The target was a STAS domain-containing protein from Planctomycetota, and the sequence used may represent a single domain of it. The binder was a nanobody (VHH), numbered here sequentially along its chain and not by an antibody scheme.

Target sequence: MSLKDWSDNIILAELQDDPLFSDDLNSLHESVERRGGCHVVLDFAAVNYLNSSNIAKLLKLRKMMTSTALGKLRLCGIKTGVWGVFLVTGLDKIFDFCDDVPSGLASVQLS

Starting nanobody sequence: QVQLQESGGGLVQPGGSLRLSCAASGTTIGDNALGWYRQAPGKERELVASIFDGGITFYAESVEGRFTISRDNVKNTLYLQMNSLKPEDTAMYYCRDIENDSWGQGTQVTVSS

Structure prediction before any mutation:
């Protein structure tokens, strides 16, 4: 129950460490593809660890959403310990971040 | 299946330059997240540079200002231009399609006086 239909066009994914992270990202990719697009807010508040497979799945999701202009993607609530992974890989340059889920939800509704 | 083949390695003197190429087959590399990694003897494989869609690039601190990552989508090829080479750049260099987690077999770069 980590994926929630916040609204008709917004999915909130409450992520957790592997193996649940991978399961949720796989399900999310399928859901966005099946819907033909929507906004996605990823909640990292319960994520303590990222591995290379997790990163590959995040990049695949981003590519799908960016290349088809299907919707906005926001990564929220990243803990200090995990933020280092984004910095040393350059991922901080290509994703959009918010401090928390309410901020992320507000940001995908703007435009 | 994505297949990656590196080339352009060799022996070079300190201060010299090399250009590595990574030819891809089995799919288009398009806007995939791609990277160059290196592994020196007895060391862990480390990221050297990466390139993302829209031309956004990242470089490890040890190579920033000296190395340039680029891609040519017509040739389906990733490049690494290496300038001002130092002995510590000596390593086996690998290209990687980060999104498909595919690696090449590597090309040796040796910087020696």
């Amino acid at each position: 129950m980590s994926l929630k239909d916040w609204s008709d066009n917004i999915i909130l994914a409450e992520l957790q460490d592997d193996p649940l992270f991978s399961d949720d990202l796989n399900s999310l990719h399928e859901s966005v593809e099946r819907r033909g697009g929507c906004h996605v807010v990823l909640d990292f508040a319960a994520v303590n660890y990222l591995n290379s497979s997790n990163i590959a799945k995040l990049l695949k999701l981003r590519k799908m959403m960016t290349s088809t202009a299907l919707g906005k993607l926001r990564l929220c609530g990243i803990k200090t310990g995990v933020w280092g992974v984004f910095l040393v890989t350059g991922l901080d340059k290509i994703f959009d971040f918010c401090d928390d889920v309410p901020s992320g939800l507000a940001s995908v509704q703007l435009s | 299946q994505v297949q990656l083949q590196e080339s352009g390695g060799g022996l070079v003197q300190p201060g010299g330059s090399l250009r590595l190429s990574c030819a891809a087959s089995g799919t288009t590399i398009g806007d995939n997240a791609l990277g160059w990694y290196r592994q020196a003897p007895g060391k862990e494989r480390e990221l050297v540079a990466s390139i993302f869609d829209g031309g956004i690039t990242f470089y490890a601190e040890s190579v920033e200002g000296r190395f340039t990552i680029s891609r040519d989508n017509v040739k389906n090829t990733l490049y690494l231009q290496m300038n001002s080479l130092k002995p510590e750049d000596t390593a086996m260099y690998y290209c990687r399609d980060i999104e498909n987690d595919s690696w090449g077999q590597g090309t040796q770069v040796t910087v020696s006086s």

The site was largely helical. On the target, it combined hydrophobic residues (Leu59, Val88, Leu91 and Ile94) with basic ones (Arg62, Lys63 and Lys93), together with Thr89, Gly90 and neighboring Ser52. The starting nanobody engaged it through all three complementarity-determining regions (CDRs). Every structure and every gain, loss or lack of change described here was computed, not measured. Each variant carried one replacement and was compared with its parent, the best design up to that point.

## Variant 1: N32E

In CDR1, Asn32 formed a hydrogen bond with target Lys63. Its replacement by glutamate was predicted to be neutral, and the starting design remained the parent. Glu32 formed a salt bridge with the same lysine, and binder Phe58 gained a contact with target Lys93. Pairing charges may have offered little over the existing hydrogen bond because a carboxylate is costly to remove from water.

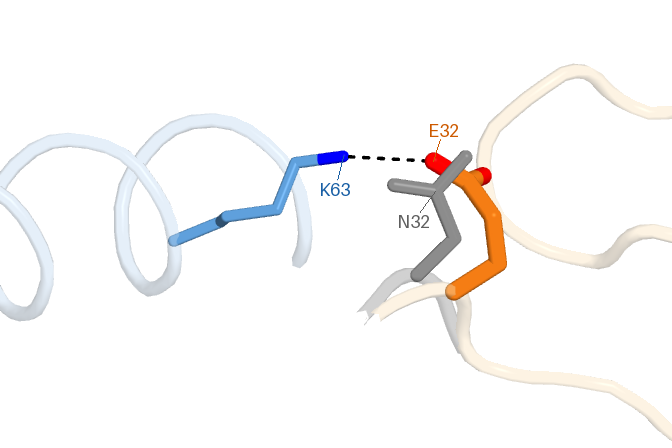
The N32E replacement is shown with target Lys63, with the old side chain in gray, the new one in orange and the target in blue. Dashes in these pictures mark polar contacts in a single prediction; only those that persist from model to model count as bonds in the text.

## Variant 2: R96Y

Arg96, at the base of CDR3, only grazed target Ser52. Tyrosine in its place was favored by the calculation, and R96Y was carried forward. Tyr96 was just as marginal a contact, but a hydrogen bond appeared between binder Ser50 and the backbone of target Thr89. The benefit may therefore have been indirect, with the aromatic ring helping to seat the surrounding binder surface.

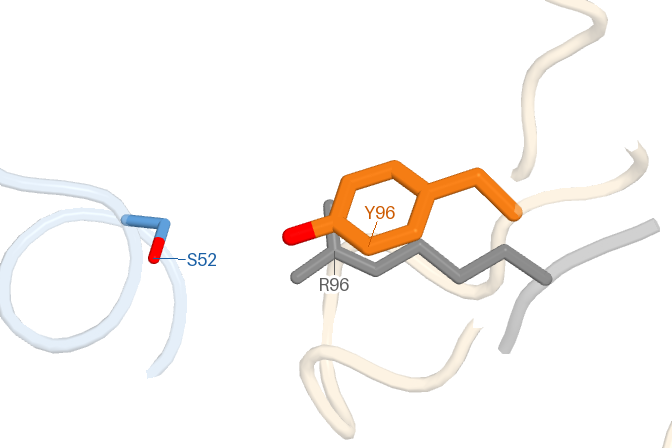
The R96Y replacement is shown beside target Ser52.

## Variant 3: D101F

Asp101 in CDR3 was hydrogen-bonded to target Ser52. With phenylalanine here, predicted binding was much weaker than for the parent. The variant could not be placed on the target with confidence. Phenylalanine cannot accept the serine's hydrogen bond, and its bulky ring was probably a poor match for this polar edge of the site.

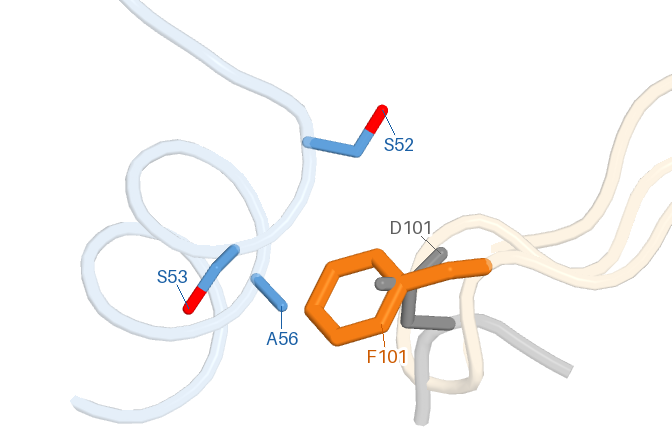
The D101F replacement is shown with target Ser52, Ser53 and Ala56.

## Variant 4: T57R

Thr57 in CDR2, which made only glancing contact with target Lys93, was replaced by arginine. The variant scored below the parent and was set aside. Arg57 remained equally peripheral, so the contacts did not explain the loss, although added positive charge near a basic site could have contributed.

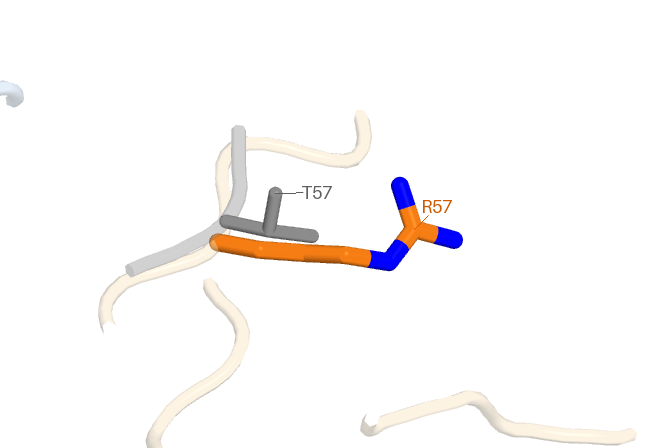
The T57R replacement is shown alone, as no target residue was close enough to be drawn.

## Variant 5: S50I

The S50I replacement altered the CDR2 serine that hydrogen-bonded to the backbone of target Thr89. It was predicted to be deleterious, and no reliable binding orientation emerged. Isoleucine has no polar side-chain group and may have covered the target backbone without satisfying its need for a hydrogen-bond partner.

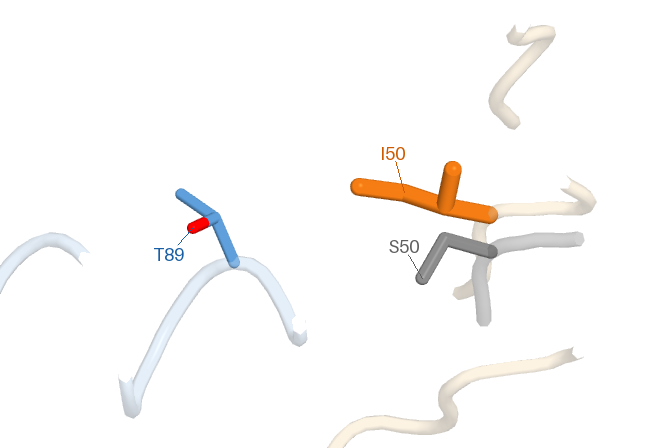
The S50I replacement is shown next to target Thr89.

## Variant 6: N100H

Asn100 in CDR3 lay at the fringe of the interface, in slight contact with target Lys60. Histidine at this position was disfavored by the calculation, and the modelled complex was uncertain. The larger ring may have been awkward beside the lysine, but so small an original contact gave little basis for an explanation.

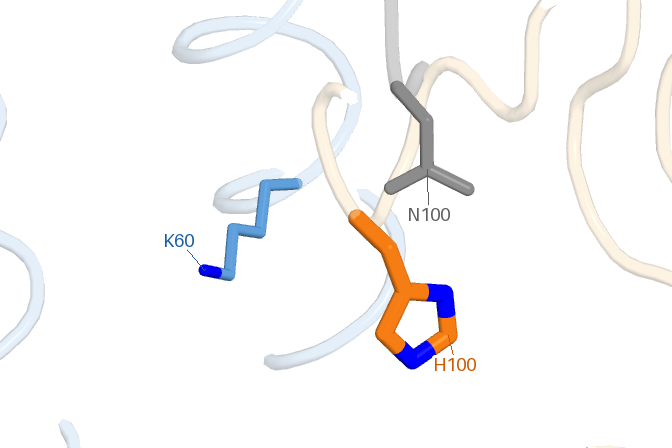
The N100H replacement is shown near target Lys60.

## Variant 7: I56F

Ile56 in CDR2 rested against target Lys93 and Ile94. When it was replaced by phenylalanine, predicted binding weakened. No dependable arrangement of the two proteins was obtained. Both side chains are hydrophobic, which suggested that shape mattered, with a broad, flat ring fitting less well than a compact, branched chain.

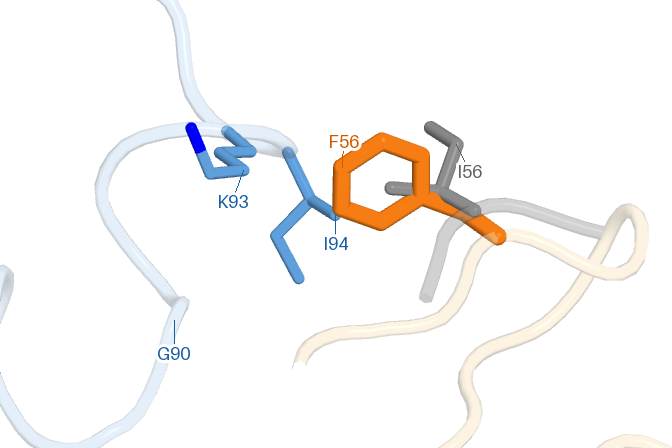
The I56F replacement is shown with target Gly90, Lys93 and Ile94.

## Variant 8: A33I

The methyl group of Ala33 in CDR1 lay against target Leu59. The isoleucine variant scored below the parent, and its position on the target was poorly defined. Binder Ile98 and Glu99 had also been modelled against Leu59, so there was probably little room for a larger side chain, even a hydrophobic one.

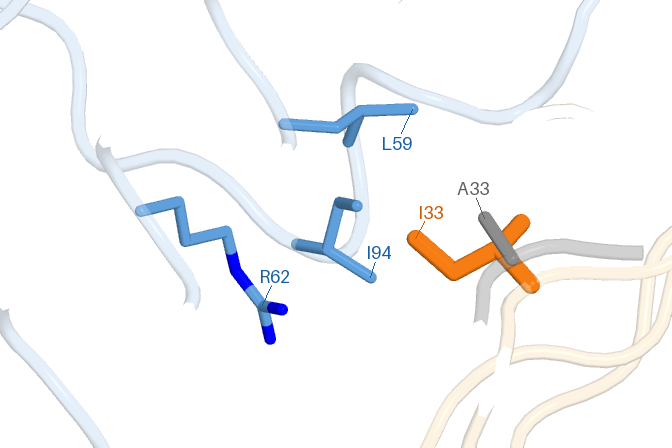
The A33I replacement is shown with target Leu59, Arg62 and Ile94.

## Variant 9: F52P

In the parent, Phe52 of CDR2 covered target Gly90, Leu91 and Ile94. Proline in its place was strongly disfavored by the calculation, and no confident binding mode was found. The loss of a large nonpolar surface at the center of the interface was the likely cause. Proline may also have distorted the CDR2 backbone.

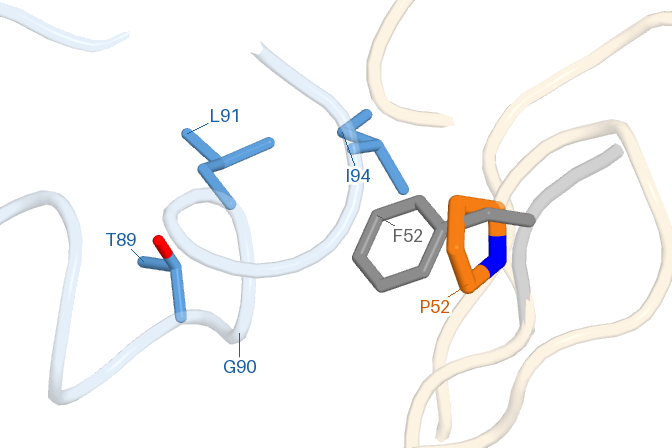
The F52P variant, laid onto the parent's pose, is shown with target Thr89, Gly90, Leu91 and Ile94.

## Variant 10: I56A

Binder Ile56, in contact with target Lys93 and Ile94, was shortened to alanine. This replacement was predicted to be deleterious and left the docking uncertain. A single methyl group probably could not reach Ile94 or the aliphatic part of Lys93. Together with I56F, this pointed to a preference for a medium-sized side chain.

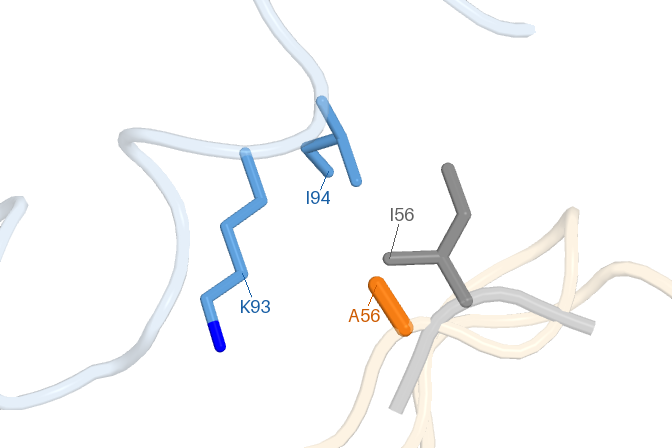
The I56A replacement is shown with target Lys93 and Ile94.

## Variant 11: D101A

Alanine replaced Asp101, the CDR3 hydrogen-bond partner of target Ser52. Predicted binding was weaker, though the drop was smaller than with phenylalanine. Ala101 retained only a faint contact with the serine. The two variants together suggested that losing the carboxylate carried a cost of its own, to which bulk added a further penalty.

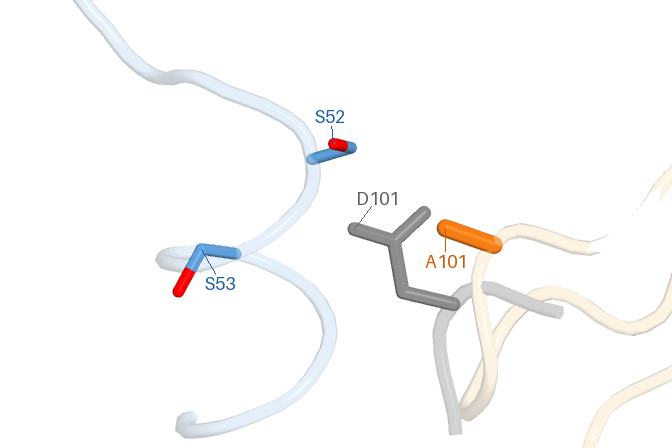
The D101A replacement is shown with target Ser52 and Ser53.

## Variant 12: N32W

Asn32, still hydrogen-bonded to target Lys63, was exchanged for tryptophan. The calculation disfavored this variant and yielded no trustworthy placement on the target. Since glutamate had been tolerated, the position appeared to suit a modestly sized side chain with an oxygen for the lysine to bind. A bulky indole offers no such acceptor.

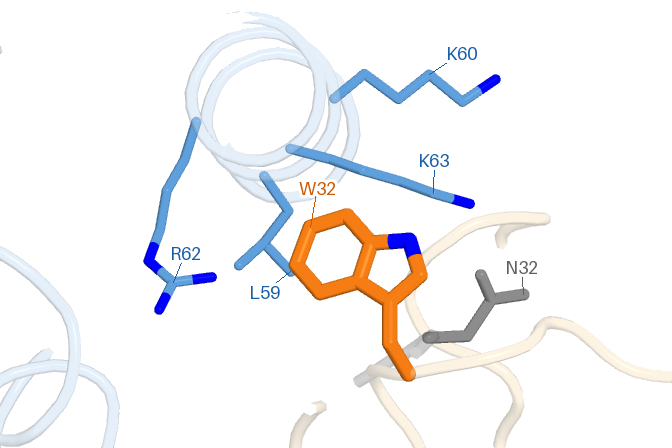
The N32W replacement is shown with target Leu59, Lys60, Arg62 and Lys63.

## Variant 13: I98L

Ile98 in CDR3, which lay against target Leu59, was replaced by its isomer leucine. The variant scored far above the parent and became the new parent, now carrying R96Y and I98L. Leu98 kept the Leu59 contact, while binder Asp101 gained close packing against target Ser52. Moving the branch point one carbon farther from the backbone may have improved the hydrophobic fit and let CDR3 settle closer to the target.

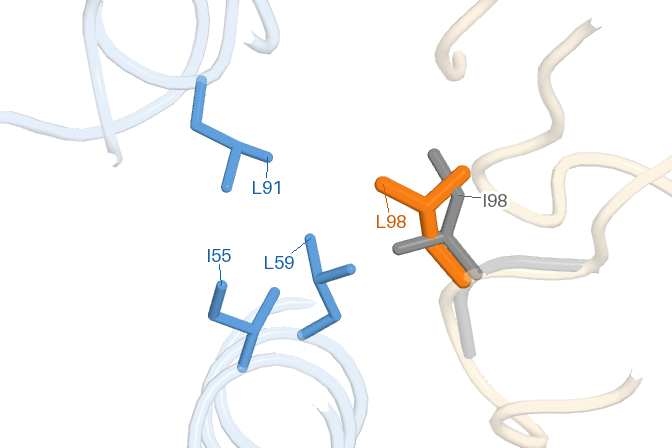
The I98L replacement is shown with target Ile55, Leu59 and Leu91.

## Variant 14: I56N

Asparagine was placed at binder position 56, where isoleucine touched target Lys93 and Ile94. Predicted binding was weaker than for the parent. Asn56 made no persistent contact with the target. Its amide is not far from isoleucine in size but is polar, so the three replacements here implied a need for both nonpolar character and the right shape.

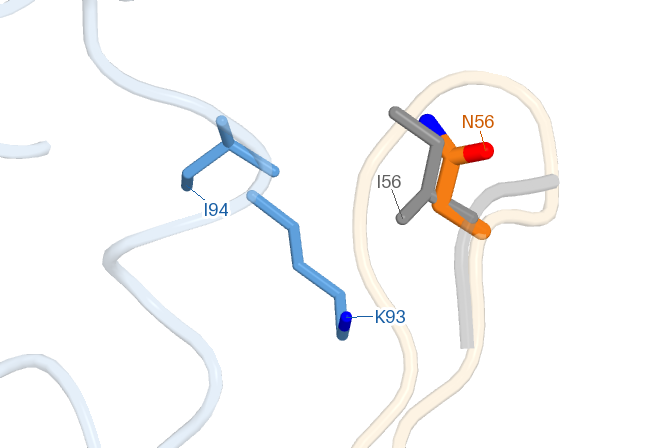
The I56N replacement is shown with target Lys93 and Ile94.

## Variant 15: F52L

Leucine replaced Phe52, whose ring spanned target Gly90, Leu91 and Ile94. The change was predicted to be strongly deleterious. Leu52 still touched Leu91 and Ile94 but no longer reached Gly90. Glycine leaves its backbone exposed for a flat ring to lie against, and neither leucine nor proline appeared able to reproduce that coverage.

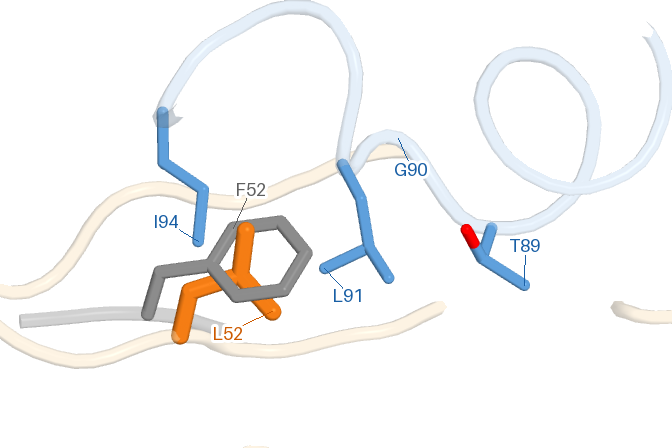
The F52L replacement is shown with target Thr89, Gly90, Leu91 and Ile94.

## Variant 16: S50D

Ser50, with its hydrogen bond to the backbone of target Thr89, was replaced by aspartate. This variant scored far below the parent. The nanobody adopted a different pose, in which Asp50 bonded to target Ser52 instead. If the serine had been donating to a backbone carbonyl, a charged aspartate could not have done the same and would have been costly to bury there.

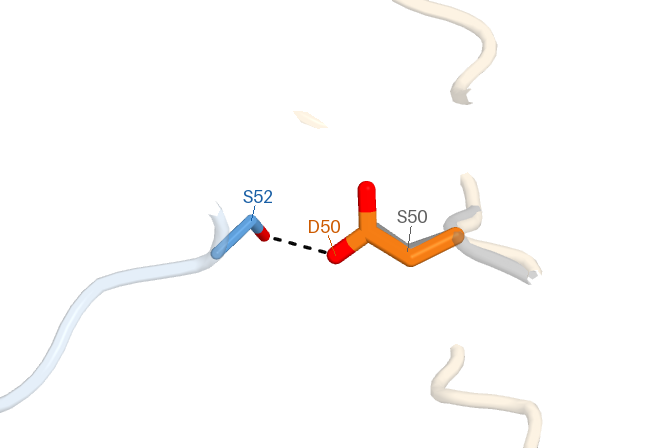
The S50D replacement is shown with target Ser52, with the parent binder laid onto the new pose.

## Variant 17: S50N

The same serine, bonded to the backbone of target Thr89, was changed to asparagine. Predicted binding was stronger, and S50N was retained alongside R96Y and I98L. Asn50 preserved the backbone hydrogen bond. Like serine, and unlike isoleucine or aspartate, asparagine is a neutral donor, and its longer reach may have given the bond better geometry.

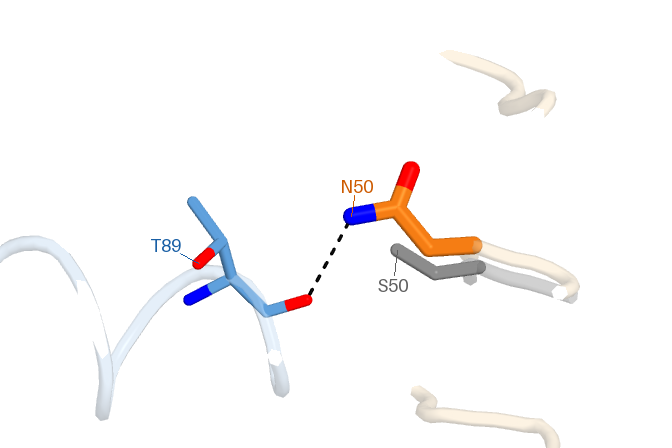
The S50N replacement is shown next to target Thr89.

## Variant 18: Y96N

Binder Tyr96, which only brushed target Ser52, was replaced by asparagine. The calculation disfavored the replacement, so tyrosine was kept. Asn96 had no consistent target contact. Because asparagine also lacks the positive charge of the original arginine, the result suggested that the tyrosine itself was useful, perhaps as support for neighboring residues. Direct contacts explained little at this position.

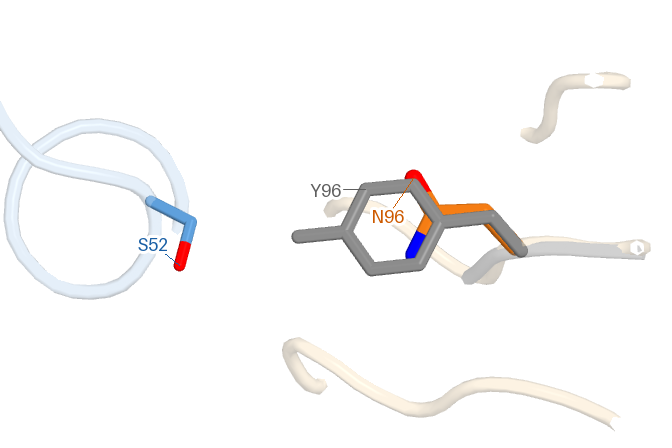
The Y96N replacement is shown near target Ser52.

## Variant 19: F58L

Phe58 in CDR2 extended across target Val88, Thr89, Gly90 and Lys93. Leucine here was predicted to be deleterious and was not adopted. The pose changed, and Leu58 contacted target Ile94 in place of those residues. As at position 52, an aromatic ring seemed better able than a smaller aliphatic chain to cover the surface around Gly90.

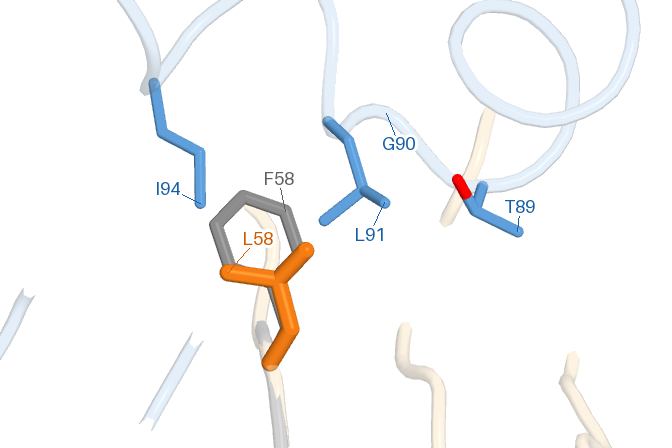
The F58L replacement is shown with target Thr89, Gly90, Leu91 and Ile94, with the parent binder laid onto the new pose.

## Final design

The best design was variant 17, which combined S50N, R96Y and I98L. It scored far above the starting nanobody, and its interface was predicted with confidence. That model also included a salt bridge from binder Asp31 to target Lys63 and packing of framework Leu47 against target Thr89, although neither binder residue had been replaced.

Final nanobody sequence: QVQLQESGGGLVQPGGSLRLSCAASGTTIGDNALGWYRQAPGKERELVANIFDGGITFYAESVEGRFTISRDNVKNTLYLQMNSLKPEDTAMYYCYDLENDSWGQGTQVTVSS

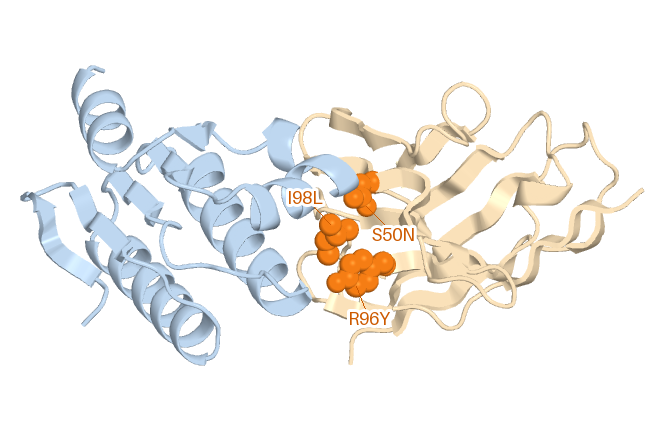
The final complex is shown with the target in pale blue, the binder in pale orange and the side chains that differ from the start as orange spheres.

## Features favored by the predictions

The predictions favored a closely fitted hydrophobic center. Binder Phe52 and Phe58 covered the target surface around Gly90, and leucine was an inadequate substitute for either ring. Against target Lys93 and Ile94, binder position 56 did best with isoleucine, ahead of larger, smaller and polar alternatives. Target Leu59 was best served by a small alanine at binder position 33 and by leucine at 98, the replacement with the largest predicted gain.

Around this center, the models favored specific polar partners: a neutral hydrogen-bond donor at binder position 50, preferably asparagine, for the backbone of target Thr89; aspartate at 101 for target Ser52; and asparagine or glutamate at 32 for target Lys63. Binder Asp31, Asp53 and Glu99 paired with target Arg62 or Lys63, but were never varied. Tyrosine was preferred at binder position 96 despite its minimal direct contact.

The changes to avoid, according to the calculations, were added bulk at binder positions 32, 33, 56, 100 and 101, arginine at 57, a hydrophobic or acidic side chain at 50, and above all the loss of the aromatic ring at 52, which was among the most costly changes predicted.